# Mutations at the interface of a minibinder and a DUF6705 protein

The binder covers a surface made mostly of loops, with small contributions from strand and helix, where acidic and polar groups border patches of hydrophobic side chains. The target is a DUF6705 domain-containing protein from Weeksellaceae, possibly a single domain of it, and the binder is a helical minibinder of 67 residues.

Target sequence: MNLSINAQNTISLDQAYQYINGNEGIPDNVSYIKDINNKLNPFIGIWKGSYDNKVLEIKFEKKVNDGNSDLFWDRLYGRLLVKNSINGSVLLNSMNNNLTDTGVMIGSTFQRNTYMLNFVYKSECNDFGMVYIEKLNNNSITLYFNRNSDLIYDMSSQCPNYRDYNTLLPLRKITLTKQ

Starting binder: SFEKQIKEFVEKSSDEEDKKLAEEIIEKVKGKSSKSAQVLLEFAQPRLSDPKIILVYLLVSISRFFQ

The two are predicted to dock like this:
């Protein structure tokens, strides 16, 4: 594949965000959403933190030119291990999951310095949405989660204890430390 | 095509609301780039098990894209 051809049909992760929040979506002639300035690279690695009686470990890996024949992306995939910090029980372990499996975060775009990843845990409990990460310094990142709050269908029969359900990931910003 | 994929997705459903949601999704992308919508479908199908959840996810996400 020739670099000059891809450069004409290539946009940045920041430009992709602008199209997604505009009126038209990603243009049909775009074939590659590229991490032009390597803004994803500082997130690569293993990050750990605690919140709400839980310990979270996330492993981010960067995939260059990821995708299929119509559209390729530079993006992060995030695998995680979440444990109850009091009794040590595993709430989610996607460290060995396939990249397309539930519990593996898949990145999308940058809004300035915030990177957004899609995440699904328990869709029947409305526990799926967007993860937001941002570099704080060389050794730490911030993370928070936002549900797809526009889901309006009652899933209570499919979600045990739906009224008392708390999301796996924090709805408030927390700090993770590089391991 | 995206329209064909959505119609095939709901073809097996006995729930008329699913078919109505599919029609709304198709109308929202009409005359616009389907590339963003196709990426959303490819994300959702292997991860979300309930057809109605997938359709609502698509409709909400596409509505944010096309305001």

All structures and outcomes here are computed predictions, not measurements, and real binding may differ. Each variant is built on and compared with the incumbent, the best design up to that point. Mutations always refer to the binder.

## The hydrophobic patch and its bordering loops

Phe43Ile/Val56Ser alters two hydrophobic contacts. Phe43, in the binder's third helix, packs against target Ile106, Asn118 and Val120, while Val56, in the fourth helix, rests on target Tyr153. Swapped into the incumbent, the pair is predicted to impair binding. The variant has no reliable bound structure, so its new contacts are unknown. Isoleucine may cover the patch less well than a flat aromatic ring, although this pair cannot separate the two effects.

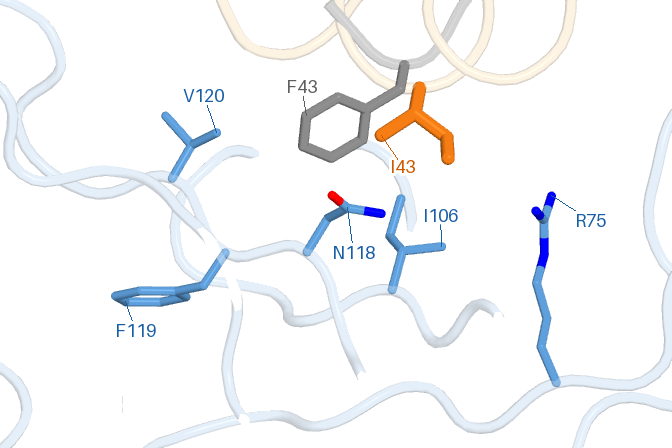
Phe43Ile near target Ile106, Asn118 and Val120, with the old side chain in gray, the new one in orange and target residues in blue. In every panel, a dashed line is a polar contact in that particular model; a bond that most other predictions lack is treated as absent in the text.

Ser33Arg/Leu48Ala changes two binder loops. Ser33 hydrogen-bonds to target Asp28 and the backbone of target Ile26, and Leu48 lies against target Val120 and Phe128. Predicted binding after these mutations is reduced, and the binder cannot be placed with confidence. Arginine may be too long for the close approach that serine makes, or alanine too short to cover the hydrophobic surface.

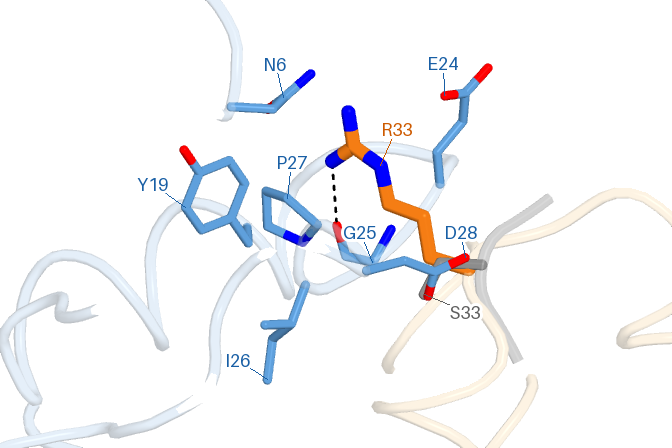
Ser33Arg beside target Ile26, Pro27 and Asp28.

In Lys35Gln/Phe65Arg, the lysine being replaced sits in the third helix, touches target Asp28 and hydrogen-bonds to the backbone of target Asp28, Val30 and Asp70. Phe65, in the fourth helix, packs against target Ile20. This binder is expected to bind more weakly than the incumbent, and its position on the target is uncertain. A neutral amide probably substitutes poorly for an ammonium group among backbone carbonyls, and arginine brings charge to a nonpolar contact.

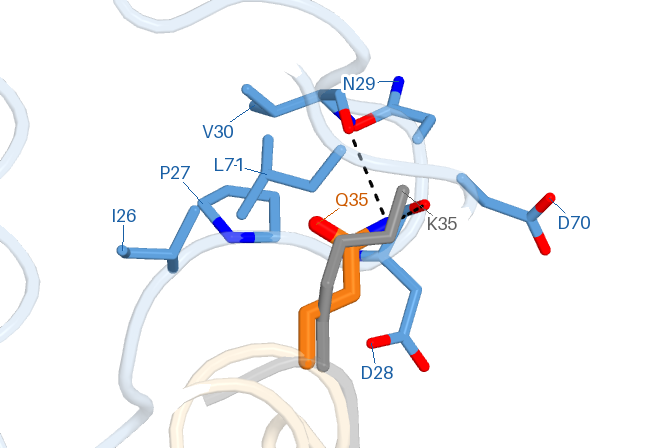
Lys35Gln with target Asp28, Val30 and Asp70.

## The fourth helix and its surroundings

Ile62Ala shortens a fourth-helix residue that makes no consistent contact with the target. The binder bearing it underperforms the incumbent in prediction and yields no dependable complex. Interface contacts do not explain this, but Ile62 may support the binder's own fold.

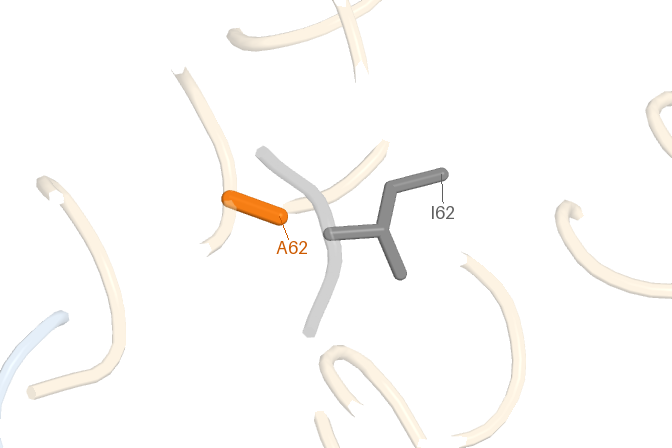
Ile62Ala, with no target residue close enough to be drawn.

Glu17Asp/Lys52Ile changes two neighbours of target Tyr153. Glu17, in the second helix, only grazes it, whereas Lys52, in the fourth, packs against it. The variant is modelled to associate far less readily than the incumbent, with no settled binding mode. Branched isoleucine may be unable to lie along the ring as flexible lysine does, and aspartate is less favorable in a helix than glutamate. Either could contribute.

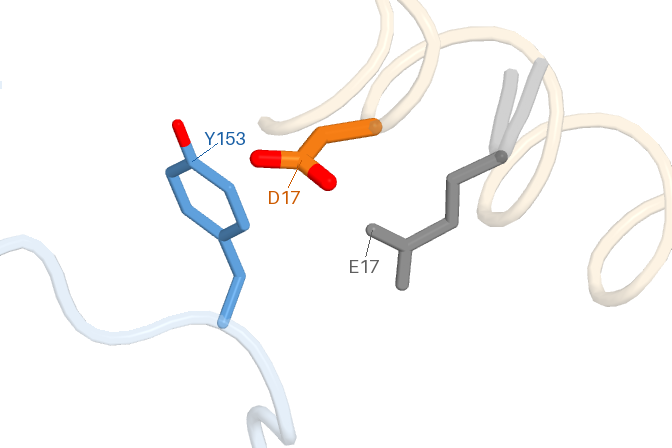
Glu17Asp near target Tyr153.

Glu42Leu/Ile53Leu replaces a third-helix glutamate that hydrogen-bonds to target Asn68 and a fourth-helix isoleucine that packs against target Ser123, Phe128 and Met155. By prediction, these mutations render the binder far less potent at binding the target. No trustworthy arrangement emerges. Leucine at 42 cannot form the side-chain hydrogen bond, which makes it the likelier cause, since the change at 53 preserves size and hydrophobicity.

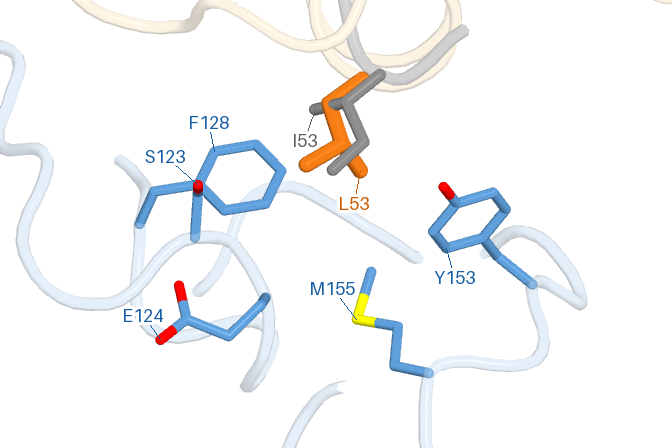
Ile53Leu among target Ser123, Phe128, Tyr153 and Met155.

Val39Met/Arg64Lys lengthens a third-helix valine that lightly touches target Leu71 and Trp73, and replaces a fourth-helix arginine that forms a salt bridge with target Asp150. Introduced into the incumbent, the pair leaves predicted binding about the same. Met39 packs against target Trp73, while Lys64 loses the salt bridge and just brushes target Asn148. Elsewhere, binder Ser33 gains contact with target Pro27, and binder Tyr57 a hydrogen bond to target Asn118. The gains may offset the loss, or none may matter much. The starting design remains the incumbent.

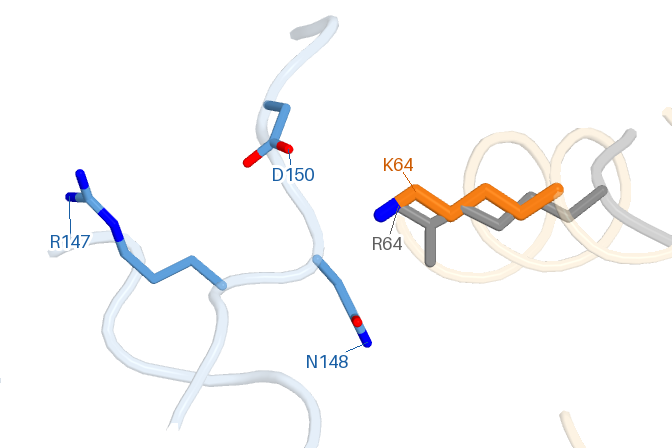
Arg64Lys near target Arg147, Asn148 and Asp150.

## The target loops around Glu24 and Tyr153

Ser34Val/Phe66Tyr changes two loop residues of the binder. Ser34 makes glancing contact with target Asp28, and Phe66 packs against target Glu24. Computed binding after these mutations is improved, and the variant becomes the incumbent. Val34 still only skims target Asp28, and Tyr66 lightly touches target Asn23. Elsewhere, binder Ser49 gains hydrogen bonding to target Ser123, and binder Phe65 now packs against target Glu24. The mutated residues' own contacts do not explain the gain, which may reflect a small shift in how the binder sits.

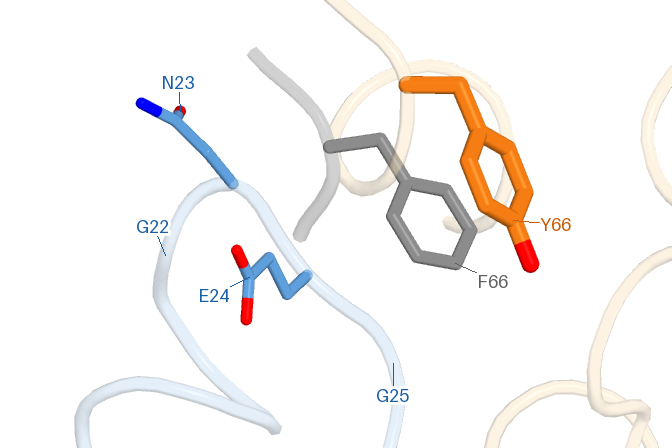
Phe66Tyr beside target Gly22, Asn23, Glu24 and Gly25.

Ile53Leu/Val56Ser combines two fourth-helix mutations previously tried with other partners. Ile53 contacts target Ser123, Phe128 and Met155, and Val56 contacts target Tyr153. This binder is predicted to bind more strongly than the incumbent and replaces it.

Leu53 keeps its contacts with target Ser123 and Phe128 and trades Met155 for Tyr153. Ser56 packs against target Ile152 and hydrogen-bonds to its backbone. Binder Asp50 gains packing and a hydrogen bond with target Tyr153, and binder Tyr57 reaches target Asn148. The salt bridge from binder Arg64 to target Asp150 is lost in this model, as is the packing of binder Phe65 on target Glu24. A small hydroxyl side chain plausibly suits the exposed loop backbone, but neither mutation can be credited alone. Their success together suggests that the earlier setbacks owe more to Phe43Ile and Glu42Leu.

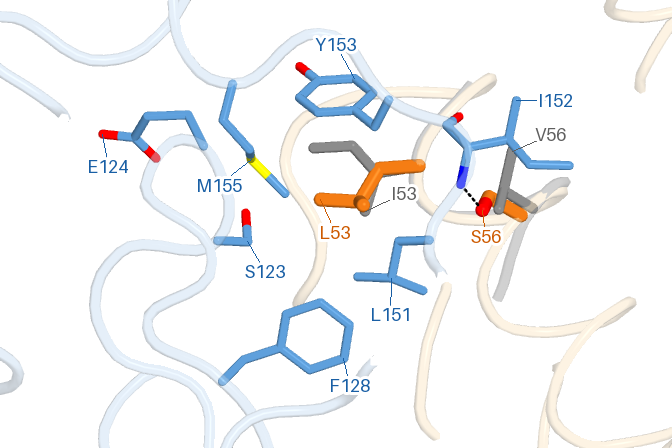
Ile53Leu/Val56Ser with target Ser123, Phe128, Ile152 and Tyr153.

Phe65Ile replaces a fourth-helix ring that packs against target Ile20, at a position whose backbone hydrogen-bonds to that of target Glu24. The binder bearing it outperforms the incumbent in prediction, and the mutation is carried forward. Ile65 keeps both interactions, and binder Gln67 gains a backbone-to-backbone hydrogen bond with target Asn23. A smaller hydrophobic side chain may let the binder's tail settle closer to this loop.

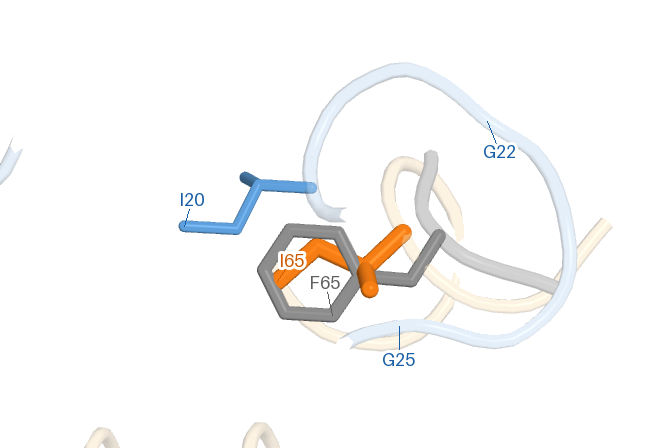
Phe65Ile near target Ile20, Gly22 and Gly25.

## The Val120 patch and the Asp28 loop

Phe43Ile/Arg47Lys alters two residues that share target Val120. Phe43 also covers target Ile106 and Asn118, while Arg47, in a binder loop, lies against target Thr100 and Thr102 and hydrogen-bonds to the backbone of target Leu99. The variant is computed to associate far less readily than the incumbent, and no convincing complex forms. Both replacements keep the general chemistry but lose a broad, planar group, so shape may matter here beyond hydrophobicity or charge.

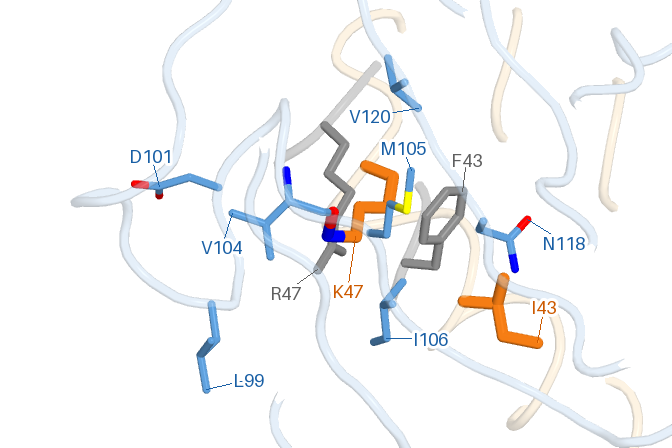
Phe43Ile/Arg47Lys with target Leu99, Ile106, Asn118 and Val120.

Lys32Phe/Lys35Leu removes two positive charges. Lys32, in a binder loop, only brushes target Asn23 and Glu24. Lys35 packs against target Ile26 and Asp28 and hydrogen-bonds to the backbone of target Asp28, Val30 and Asp70. The mutations are expected to make the binder far less potent, and its placement is unresolved. Leucine cannot donate those hydrogen bonds. Together with the glutamine variant, this points to a need for lysine at 35, although neither variant isolates the position.

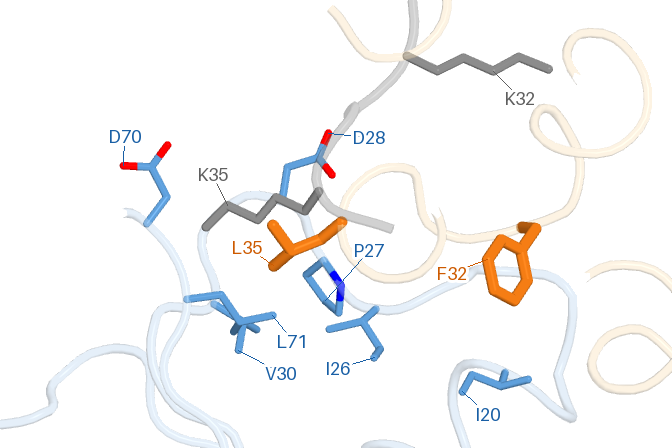
Lys32Phe/Lys35Leu around target Ile26, Asp28, Val30 and Asp70.

Phe43Ile/Gln67Asn pairs removal of the ring on target Ile106, Asn118 and Val120 with a shorter C-terminal residue. Gln67 packs against target Asn23 and shares a backbone hydrogen bond with it. Placed in the incumbent, the pair greatly impairs predicted binding and leaves no well-defined bound structure. Every variant containing Phe43Ile has lost ground, whatever its partner, which suggests that isoleucine fills this patch poorly.

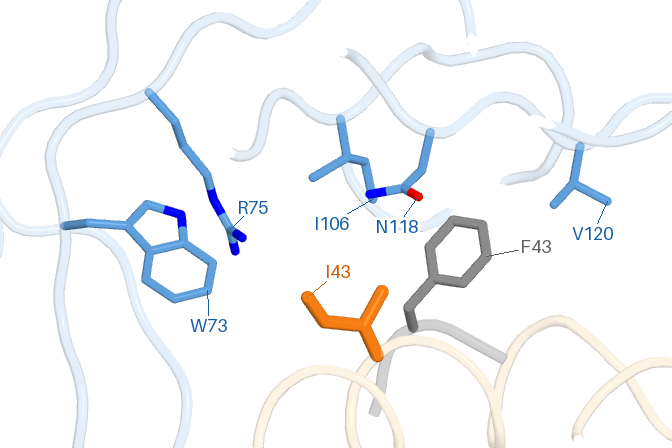
Phe43Ile near target Trp73, Ile106, Asn118 and Val120.

Gln5Arg/Arg47Lys changes a first-helix residue with no persistent target contact, along with the arginine that engages target Leu99, Thr100, Thr102 and Val120. Modelled binding after these mutations is greatly reduced, and the binder's location is again in doubt. Arg47Lys is the likelier cause, since lysine keeps the charge but lacks the flat guanidinium group for packing and hydrogen bonding. An indirect effect of Gln5Arg is not excluded.

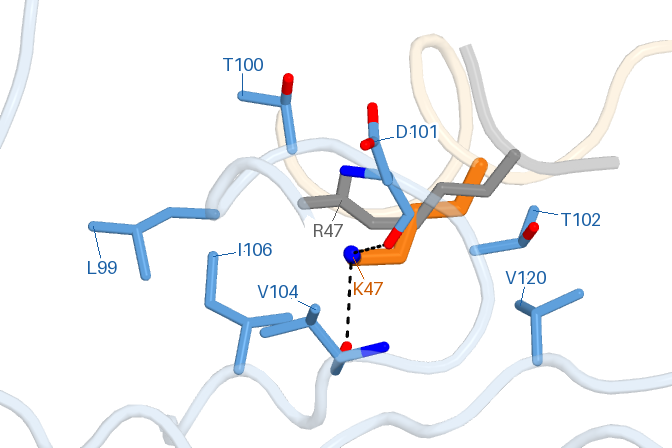
Arg47Lys with target Leu99, Thr100, Thr102 and Val120.

## The periphery of the interface

Phe9Leu replaces a first-helix residue that has no regular contact with the target. This binder is predicted to bind about as strongly as the incumbent, which is retained. Leu9 likewise stays clear of the target, and presumably serves the fold about as well as phenylalanine.

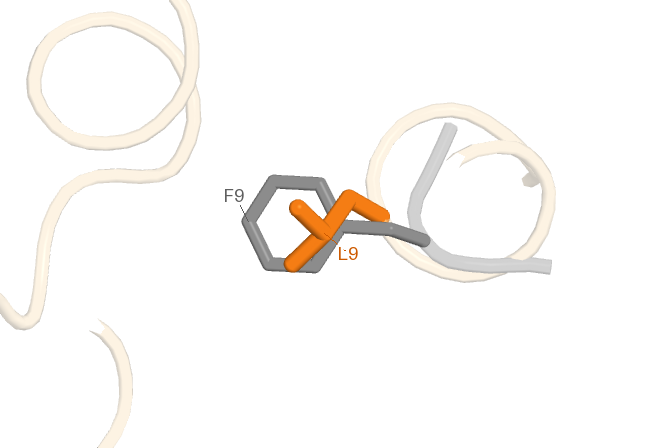
Phe9Leu, with no target residue near enough to be shown.

Gln67Asn, on its own, shortens the terminal residue that packs against target Asn23 and hydrogen-bonds to it through the backbone. The binder bearing it performs much like the incumbent in prediction and is not kept. Asn67 only skims target Gly22 and Asn23, so the lost contacts appear dispensable. This points to Phe43Ile as the main cause of the large drop when the two are combined.

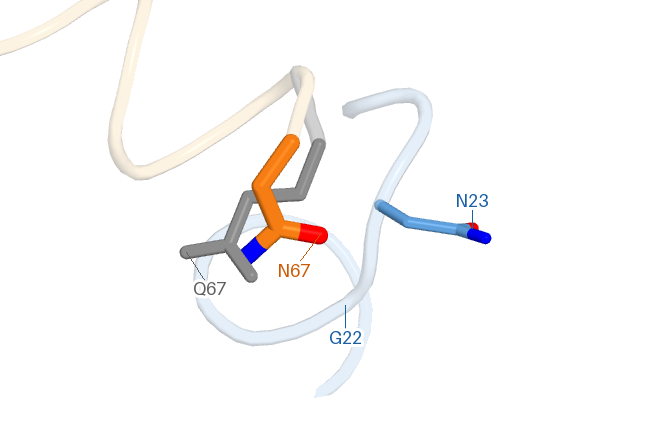
Gln67Asn beside target Gly22 and Asn23.

## The complete interface

The best design carries Ser34Val/Ile53Leu/Val56Ser/Phe65Ile/Phe66Tyr. It is predicted to bind far better than the starting design, and its interface is modelled with confidence. In this complex, binder Arg64 again forms a salt bridge with target Asp150, and binder Tyr66 packs against target Glu24.

Best design: SFEKQIKEFVEKSSDEEDKKLAEEIIEKVKGKSVKSAQVLLEFAQPRLSDPKLILSYLLVSISRIYQ

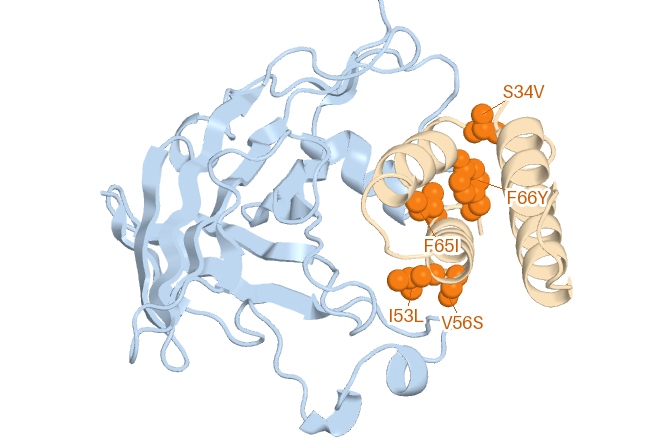
The whole final complex, with the target in pale blue, the binder in pale orange and the side chains that differ from the start as orange spheres.

The predictions favor an aromatic ring at binder position 43 over target Ile106, Asn118 and Val120, and arginine at 47 against the target's Leu99 to Thr102 loop. They also favor lysine at 35 among the backbone carbonyls of target Asp28, Val30 and Asp70. With less direct support, they favor keeping a small serine at 33, a hydrogen-bonding glutamate at 42, leucine at 48 and lysine at 52.

Along the fourth helix, the preferred combination is leucine at 53 against target Phe128 and Tyr153, serine at 56 at the backbone of target Ile152, and a compact hydrophobic residue at 65 on target Ile20. Val34 and Tyr66 are favored as a pair, while positions 9, 39, 64 and 67 appear to tolerate the replacements tried. The predictions argue against isoleucine at 43, lysine at 47 and neutral residues at 35, and against trimming Ile62 even though it makes no steady contact with the target.